# Notebook: a 73-residue minibinder against RlpA

The target was probable endolytic peptidoglycan transglycosylase RlpA from Bacteroidota; the sequence may be one domain of it.

Target sequence: MKKFLYLFVTIIVFTSCGKYVTKTGKASYYSDNLRGNKTANGERYQPSEYTAAHKKLPFNTTVKVTNLNNNKTVTVRINDRGPYVSGRIIDLSKAAAKELGMLNSGVVNVKIKYKRKNQ

Starting binder, the first parent sequence: QISSDNATIEYDEDDQMLYVVAPKPFDLKIGDLIEYENDDGEILIMRLIHKTQFIDEHLEDKYQYAFEYVPGQ

In silico complex, binder last:
């Protein structure tokens, strides 16, 4: 004889899923002329790596970037500062920009998502 | 020489940062000092702390410079 146990799950809404931050803005990508130049964290820019510049995010923050025109995504690591242009929120390595399908556009609207560090 | 004829210049009073975007590069190195005259006629000493080069919406290279205010000059 099998008893059906109706598990009443009190939905305790865990607010832990609210630790992610989402922002929208414009993205560009680095000129190839920057290859080997030092970034703000002291690394060297390599176009083939998945890196990015952000004005304030801690270095080594992982950021998911979505191109809002084509819904392609890429994950990048912050290793540089900037951009300092109104409306631009992230500058991408060339490999990241290629994966987002934005090389022929230069500048695209993006959404970025990252985990807020516990302060 | 950086001017409104050859660059877009913005001073952010909240951050005390000067931002410059230009179609052609300037001969500037990280740590270089420049003078910036604000709207009140005050001369601010600004230090280059970041420069980069990005691709704009016309697929052209643009040059970006960020300077911080140097207090106590």
């Amino acid at each position: 004889m099998k008893k059906f146990l109706y598990l009443f799950v009190t939905i305790i809404v865990f607010t832990s899923c609210g630790k992610y931050v989402t922002k929208t803005g414009k993205a560009s990508y680095y000129s190839d002329n920057l290859r080997g130049n030092k970034t703000a964290n002291g690394e060297r820019y390599q176009p083939s790596e998945y890196t990015a510049a952000h004005k304030k995010l801690p270095f080594n923050t992982t950021v998911k970037v979505t191109n809002l025109n084509n819904n392609k995504t890429v994950t990048v690591r912050i290793n540089d500062r900037g951009p300092y242009v109104s409306g631009r929120i992230i500058d991408l390595s060339k490999a990241a920009a290629k994966e987002l399908g934005m090389l022929n556009s230069g500048v695209v609207n993006v959404k970025i998502k990252y985990k807020r560090k516990n302060q | 020489q950086i001017s409104s004829d050859n660059a877009t210049i913005e001073y952010d009073e909240d951050d005390q940062m000067l931002y410059v975007v230009a179609p052609k590069p300037f001969d500037l190195k990280i740590g270089d000092l420049i003078e910036y005259e604000n709207d009140d006629g005050e001369i601010l000493i600004m230090r280059l702390i970041h420069k980069t080069q990005f691709i704009d919406e016309h697929l052209e290279d643009k040059y970006q410079y960020a300077f911080e205010y140097v207090p106590g000059q």

Every structure and every binding outcome below was computed; no laboratory measurement of affinity supports them.

## Strand 2, facing V85 and Y84

**Trial 1** made one mutation, V21→I. V21 sat on the binder's strand 2 and made only slight contact with the target's V85. Predicted affinity was essentially unchanged, so the parent sequence stayed. In the model, I21 rested more fully on V85, and binder Q64 gained a hydrogen bond to target R88, but binder F54 lost its own contact with V85. The larger aliphatic side chain suited V85, and that loss may have offset the gain.

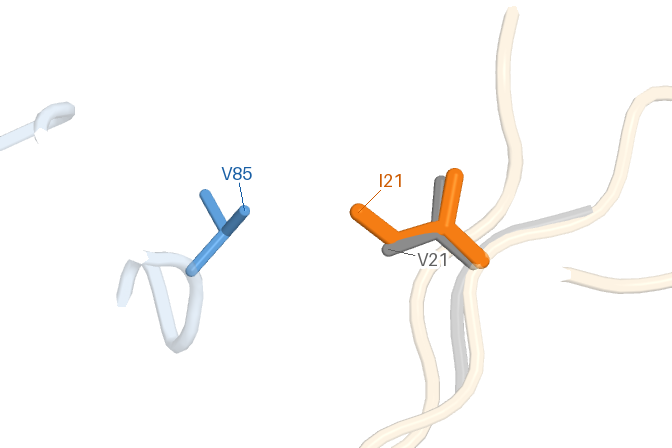
V21→I in close-up, with the old side chain in gray, the new one in orange and target residue V85 in blue. Only one of the repeated predictions is pictured each time, with dashes for its possible hydrogen bonds; the discussion ignores those that don't recur across predictions.

Trial 2 paired Y19→T with D56→E. Y19, on strand 2, lay against the target's Y84; D56, on strand 4, lightly touched S105, G106 and V107. The double mutant was predicted to bind more weakly, and the parent sequence was kept. The model gave no reliable placement for either new side chain. Threonine has no aromatic ring to set against Y84, a plausible cost, though the two mutations were not separated.

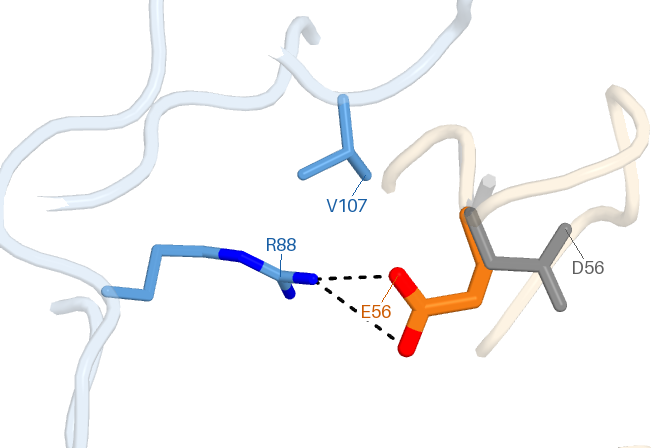
D56→E in close-up, with target residues R88 and V107.

## Strand 5, along N104 and Y84

Trial 3 paired L59→K with A66→L. Both positions are on strand 5: L59 packed against the target's N104, and A66 against Y84. The calculation strongly disfavored the pair, and the parent sequence remained. No dependable contacts could be read for the new residues. Lysine put a charge where a greasy side chain had been, which may have hurt, but leucine's extra bulk at 66 could equally have contributed.

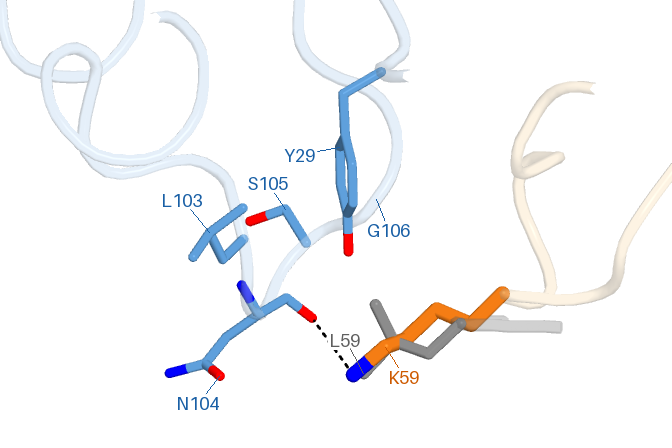
L59→K in close-up, with target residues Y29, L103, N104, S105 and G106.

Trial 4 returned to the same two positions with L59→V and A66→P, again replacing the contacts with N104 and Y84. By the model, this version was about as likely to bind as the parent sequence, which was retained. V59 still met N104 and P66 still met Y84. Binder Y19 gained a hydrogen bond to K55 and Q64 one to D91, while H50 lost its bond to the backbone of R81. Both replacements stayed compact and nonpolar, which probably explains why they were tolerated.

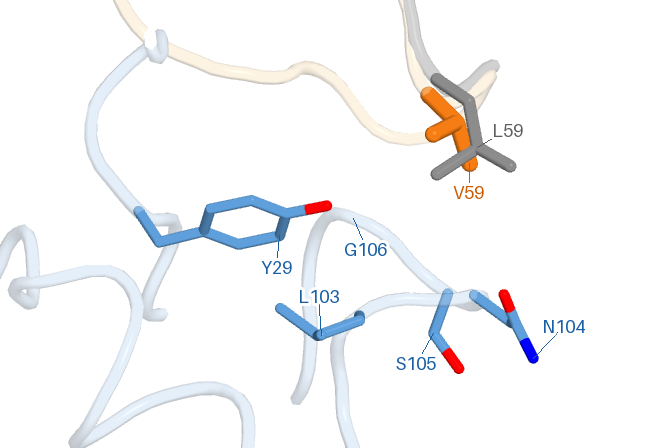
L59→V in close-up, with target residues Y29, L103, N104, S105 and G106.

Trial 5 combined D56→G with A66→S. D56 had its light contact with S105, G106 and V107, and A66 its packing on Y84. Predicted affinity fell, and the parent sequence stood. Neither new residue was placed with confidence. Serine is more polar than alanine and so perhaps less suited to the ring of Y84, while glycine removed the side chain at 56 altogether; the trial cannot say which mattered.

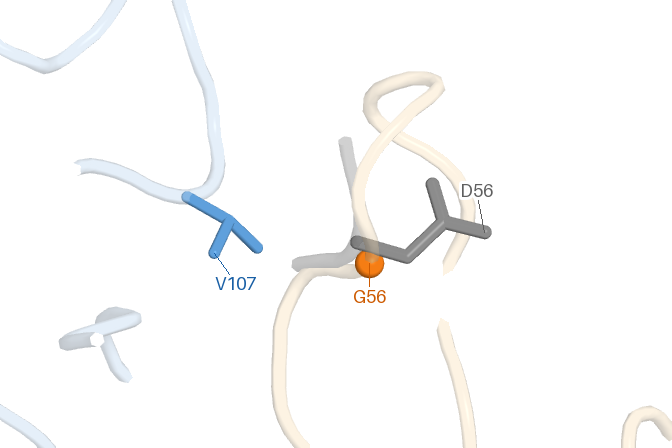
D56→G in close-up, with target residue V107.

## The loop at V107

Trial 6 made the single mutation E57→Q. E57, in a binder loop, packed against the target's V107. The calculation saw no real difference, and the parent sequence was unchanged. Q57 kept the contact with V107. Glutamine is nearly the same size as glutamate but uncharged, so the negative charge seemed to matter little here.

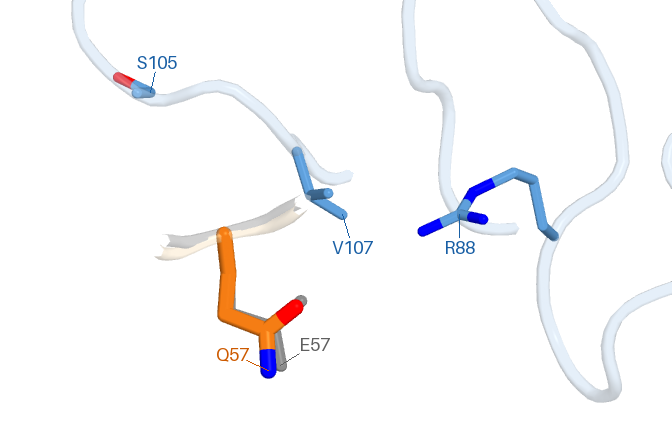
E57→Q in close-up, with target residues R88, S105 and V107.

Trial 7 paired I55→A with E57→K. I55, on strand 4, packed on the target's Y29 and S31, while its backbone hydrogen-bonded to S28 and paired with the backbone of Y29. E57 touched V107. The double mutant was predicted to bind less tightly, so the parent sequence was kept. The new contacts could not be resolved. Alanine offers much less nonpolar surface than isoleucine, a likely handicap, but the lysine at 57 may have shared the blame.

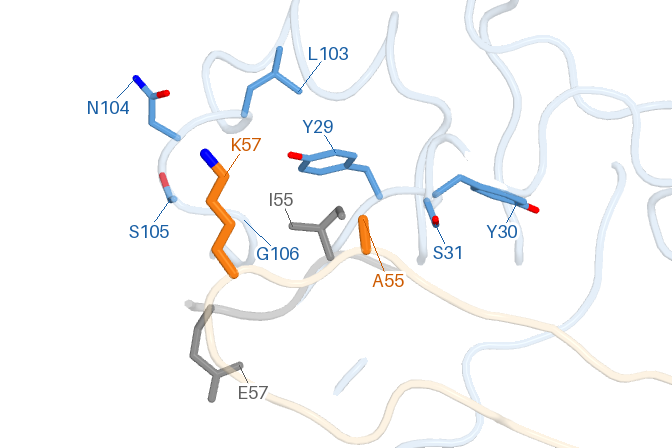
I55→A and E57→K in close-up, with target residues Y29, Y30, S31, L103, N104, S105 and G106.

## Strand 5, from R88 to Y84

Trial 8 changed K62→T. K62, on strand 5, had no steady contact with the target. The mutation was predicted to strengthen binding by a large margin, and it became part of the new parent sequence. T62 only grazed the target's R88. Elsewhere, binder D15 gained a salt bridge with K56, Y19 reached K55 and V21 reached Y84, while F54 lost V85 and R88, and H50 lost its bond to the backbone of R81. Removing a positive charge near R88 may have eased repulsion, though the contacts alone do not account for so large an effect.

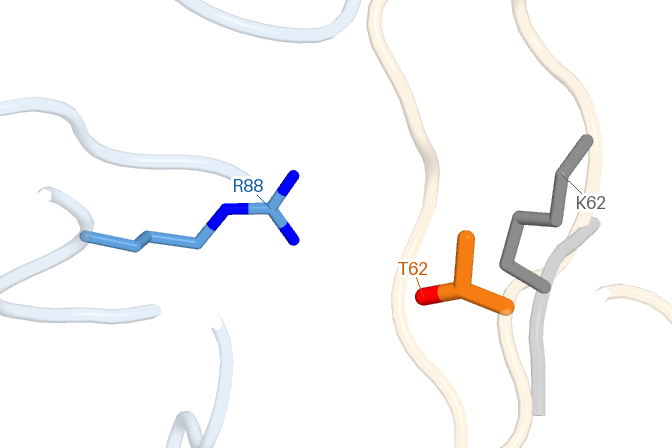
K62→T in close-up, with target residue R88.

Trial 9 paired Q64→V with A66→I on this new parent sequence. The side chain of Q64 hydrogen-bonded to the backbone of the target's Y84 and packed on that residue; A66 packed there too. The pair was predicted to bind far more weakly, and the parent sequence stayed. No trustworthy position emerged for either replacement. Valine's side chain cannot form the hydrogen bond that glutamine made, a probable loss, with the bulkier isoleucine as a second suspect.

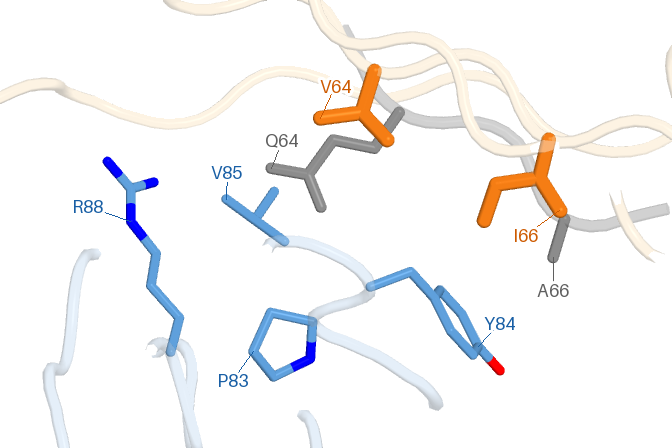
Q64→V and A66→I in close-up, with target residues P83, Y84, V85 and R88.

Trial 10 paired L59→Y with A66→W, replacing the side chains that met N104 and Y84. By the model, the result was much less likely to bind, and the parent sequence was not replaced. The new side chains had no clear placement. Both are large aromatics, so crowding is a reasonable guess, but the effects of the two cannot be told apart.

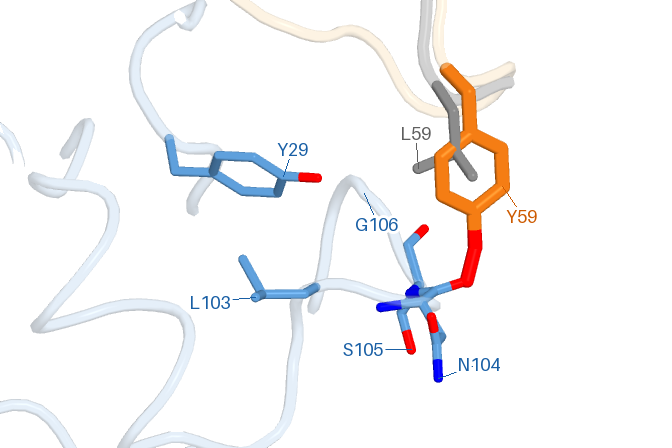
L59→Y in close-up, with target residues Y29, L103, N104, S105 and G106.

## Strand 4, beside S31 and Y29

Trial 11 joined S4→K with Q53→I. S4, in a loop, had no steady target contact. Q53, on strand 4, paired backbone to backbone with the target's S31, hydrogen-bonded to it through its side chain as well, and packed on S31 and L34. Predicted affinity rose, and both mutations entered the parent sequence. I53 kept the backbone pairing and the packing but gave up the side-chain bond; K4 still touched nothing steadily. Binder I55 gained a backbone bond to R88, and D61 a bond to N33. Nonpolar isoleucine probably suited L34 better, although any share owed to K4 is unknown.

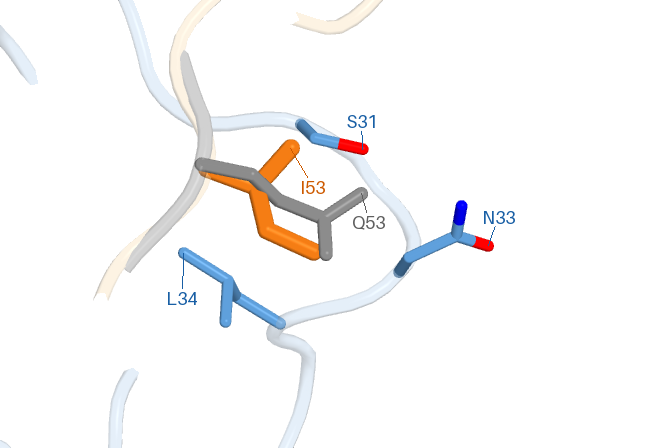
Q53→I in close-up, with target residues S31, N33 and L34.

Trial 12 paired I55→T with Q64→L. I55 packed on Y29 and S31, paired with the backbone of Y29, and made backbone bonds to S28 and R88; Q64 held the backbone of Y84 and packed on that residue. The calculation disfavored the change heavily, leaving the parent sequence in place. Neither replacement was confidently placed. Threonine is more polar than isoleucine, and leucine cannot replace glutamine's hydrogen bond; either could have been costly.

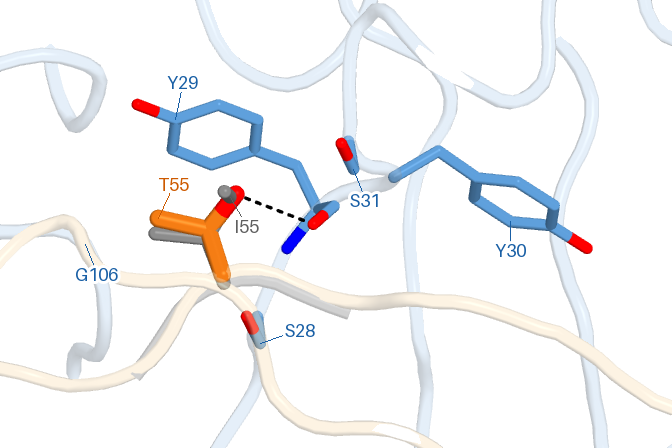
I55→T in close-up, with target residues S28, Y29, Y30, S31 and G106.

## The loop from N104 to V107

Trial 13 paired E57→D with L59→F. E57 touched V107, and L59 packed on N104. The pair was predicted to weaken binding, and the parent sequence held. Yet D57 still met V107, and F59 spread across N104, S105 and G106. The listed contacts do not explain the drop: wider aromatic contact here brought no predicted benefit.

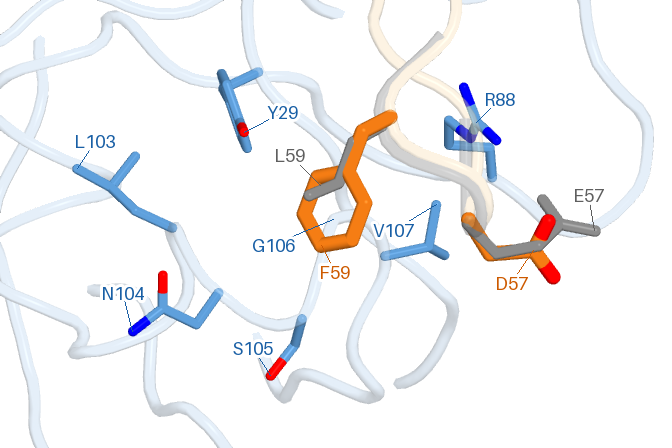
L59→F and E57→D in close-up, with target residues Y29, R88, L103, N104, S105, G106 and V107.

## Strand 4, from D80 to D91 and N33

Trial 14 paired H50→Y with F54→W. H50 hydrogen-bonded to the target's D80 and Y84 and packed on R81 and Y84; F54 lay against Y30, A53, P83 and D91. The double mutant was predicted to bind far less tightly, so the parent sequence was retained. Y50 still packed on R81 and Y84 and bonded to the backbone of R81, but the bonds to D80 and Y84 were gone. W54 shifted to S28, R88 and D91. Binder D15, Y19 and V21 also lost their contacts with K56, K55 and Y84 respectively. Losing these polar and charged contacts is a plausible cause, not assignable to one mutation.

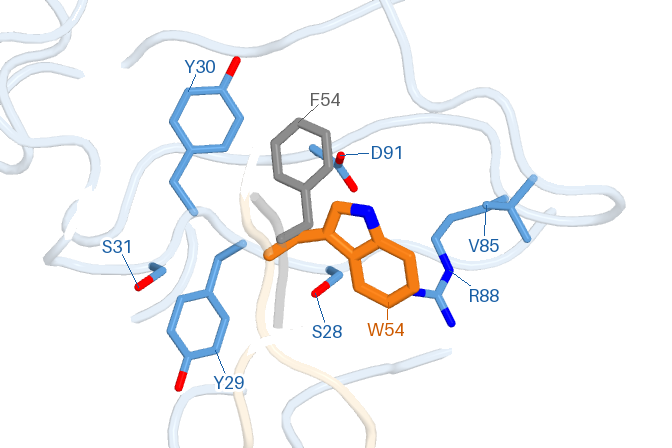
F54→W in close-up, with target residues S28, Y29, Y30, S31, V85, R88 and D91.

Trial 15 paired F54→T with D61→E. F54 had the contacts just described, and D61, on strand 5, hydrogen-bonded to S31 and N33. The pair was favored by the calculation, and it was carried into the parent sequence. T54 packed on Y29, Y30 and D91 and hydrogen-bonded to R88. E61 kept both bonds and also packed on S31. Binder Q64 added contact with V85, while I55 lost its backbone bond to R88. A small polar residue probably suits the charged pair R88 and D91 better than a phenylalanine, though the longer acid at 61 may have helped too.

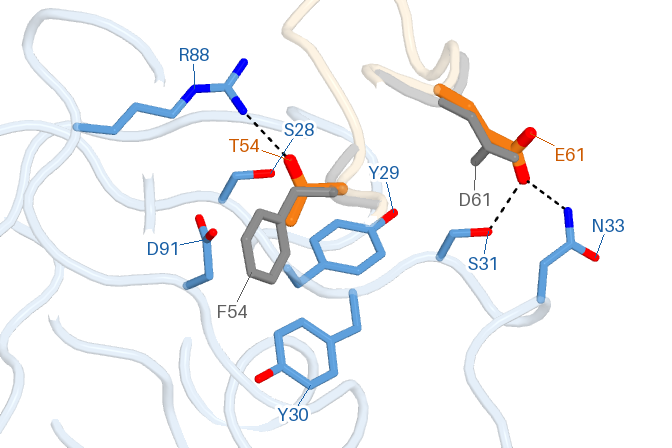
F54→T and D61→E in close-up, with target residues S28, Y29, Y30, S31, N33, R88 and D91.

Trial 16 paired I53→K with D56→E. I53 paired with the backbone of S31 and packed on S31 and L34; D56 lightly touched R88, S105, G106 and V107. Binding was predicted to be much weaker, and the parent sequence was kept. On paper the contacts had grown: K53 held its old ones and added a hydrogen bond to N33, and E56 formed a salt bridge with R88. Only E61's bond to N33 was lost. The contacts do not explain the result, though a charged lysine is a poor match for L34.

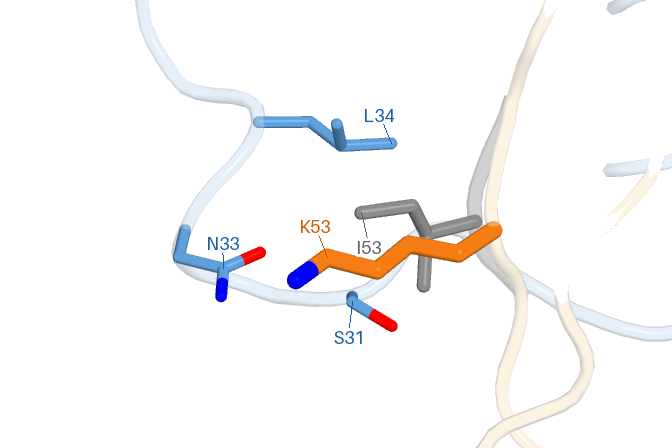
I53→K in close-up, with target residues S31, N33 and L34.

The best design was therefore the parent sequence left by trial 15, carrying S4→K, Q53→I, F54→T, D61→E and K62→T. It was predicted to bind far more tightly than the starting binder.

Final binder: QISKDNATIEYDEDDQMLYVVAPKPFDLKIGDLIEYENDDGEILIMRLIHKTITIDEHLEETYQYAFEYVPGQ

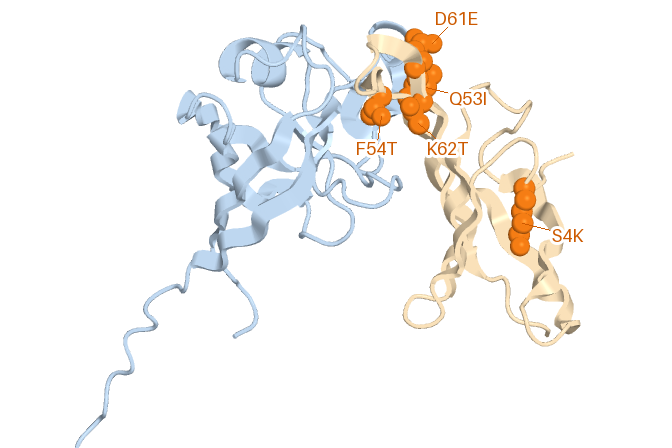
The whole final complex, with the target in pale blue, the binder in pale orange and the side chains that differ from the start as orange spheres.

## What this target wants from a binder

The predictions favored a nonpolar strand 4 edge beside S31, Y29 and L34. Isoleucine did well at 53 and was best left at 55, where alanine and threonine each appeared in losing pairs. Position 54, near R88 and D91, seemed to prefer small, polar threonine to a large aromatic.

Around Y84, the model favored Y19, H50 and Q64, the last for its side-chain bond to the target's backbone. Position 66 called for something compact and nonpolar: alanine or proline served, while serine and bulkier residues appeared only in losing pairs. Position 59, at N104, accepted leucine or valine; lysine and large aromatics fared poorly, always with a partner mutation.

An acid at 61 suited S31 and N33, and D15 suited the lysines K55 and K56. At 57, glutamate and glutamine were equivalent. D56 was best left alone, though its replacements were never tested singly. The clearest warning came from position 62, changed by itself: avoid a lysine near R88, even one that touches nothing.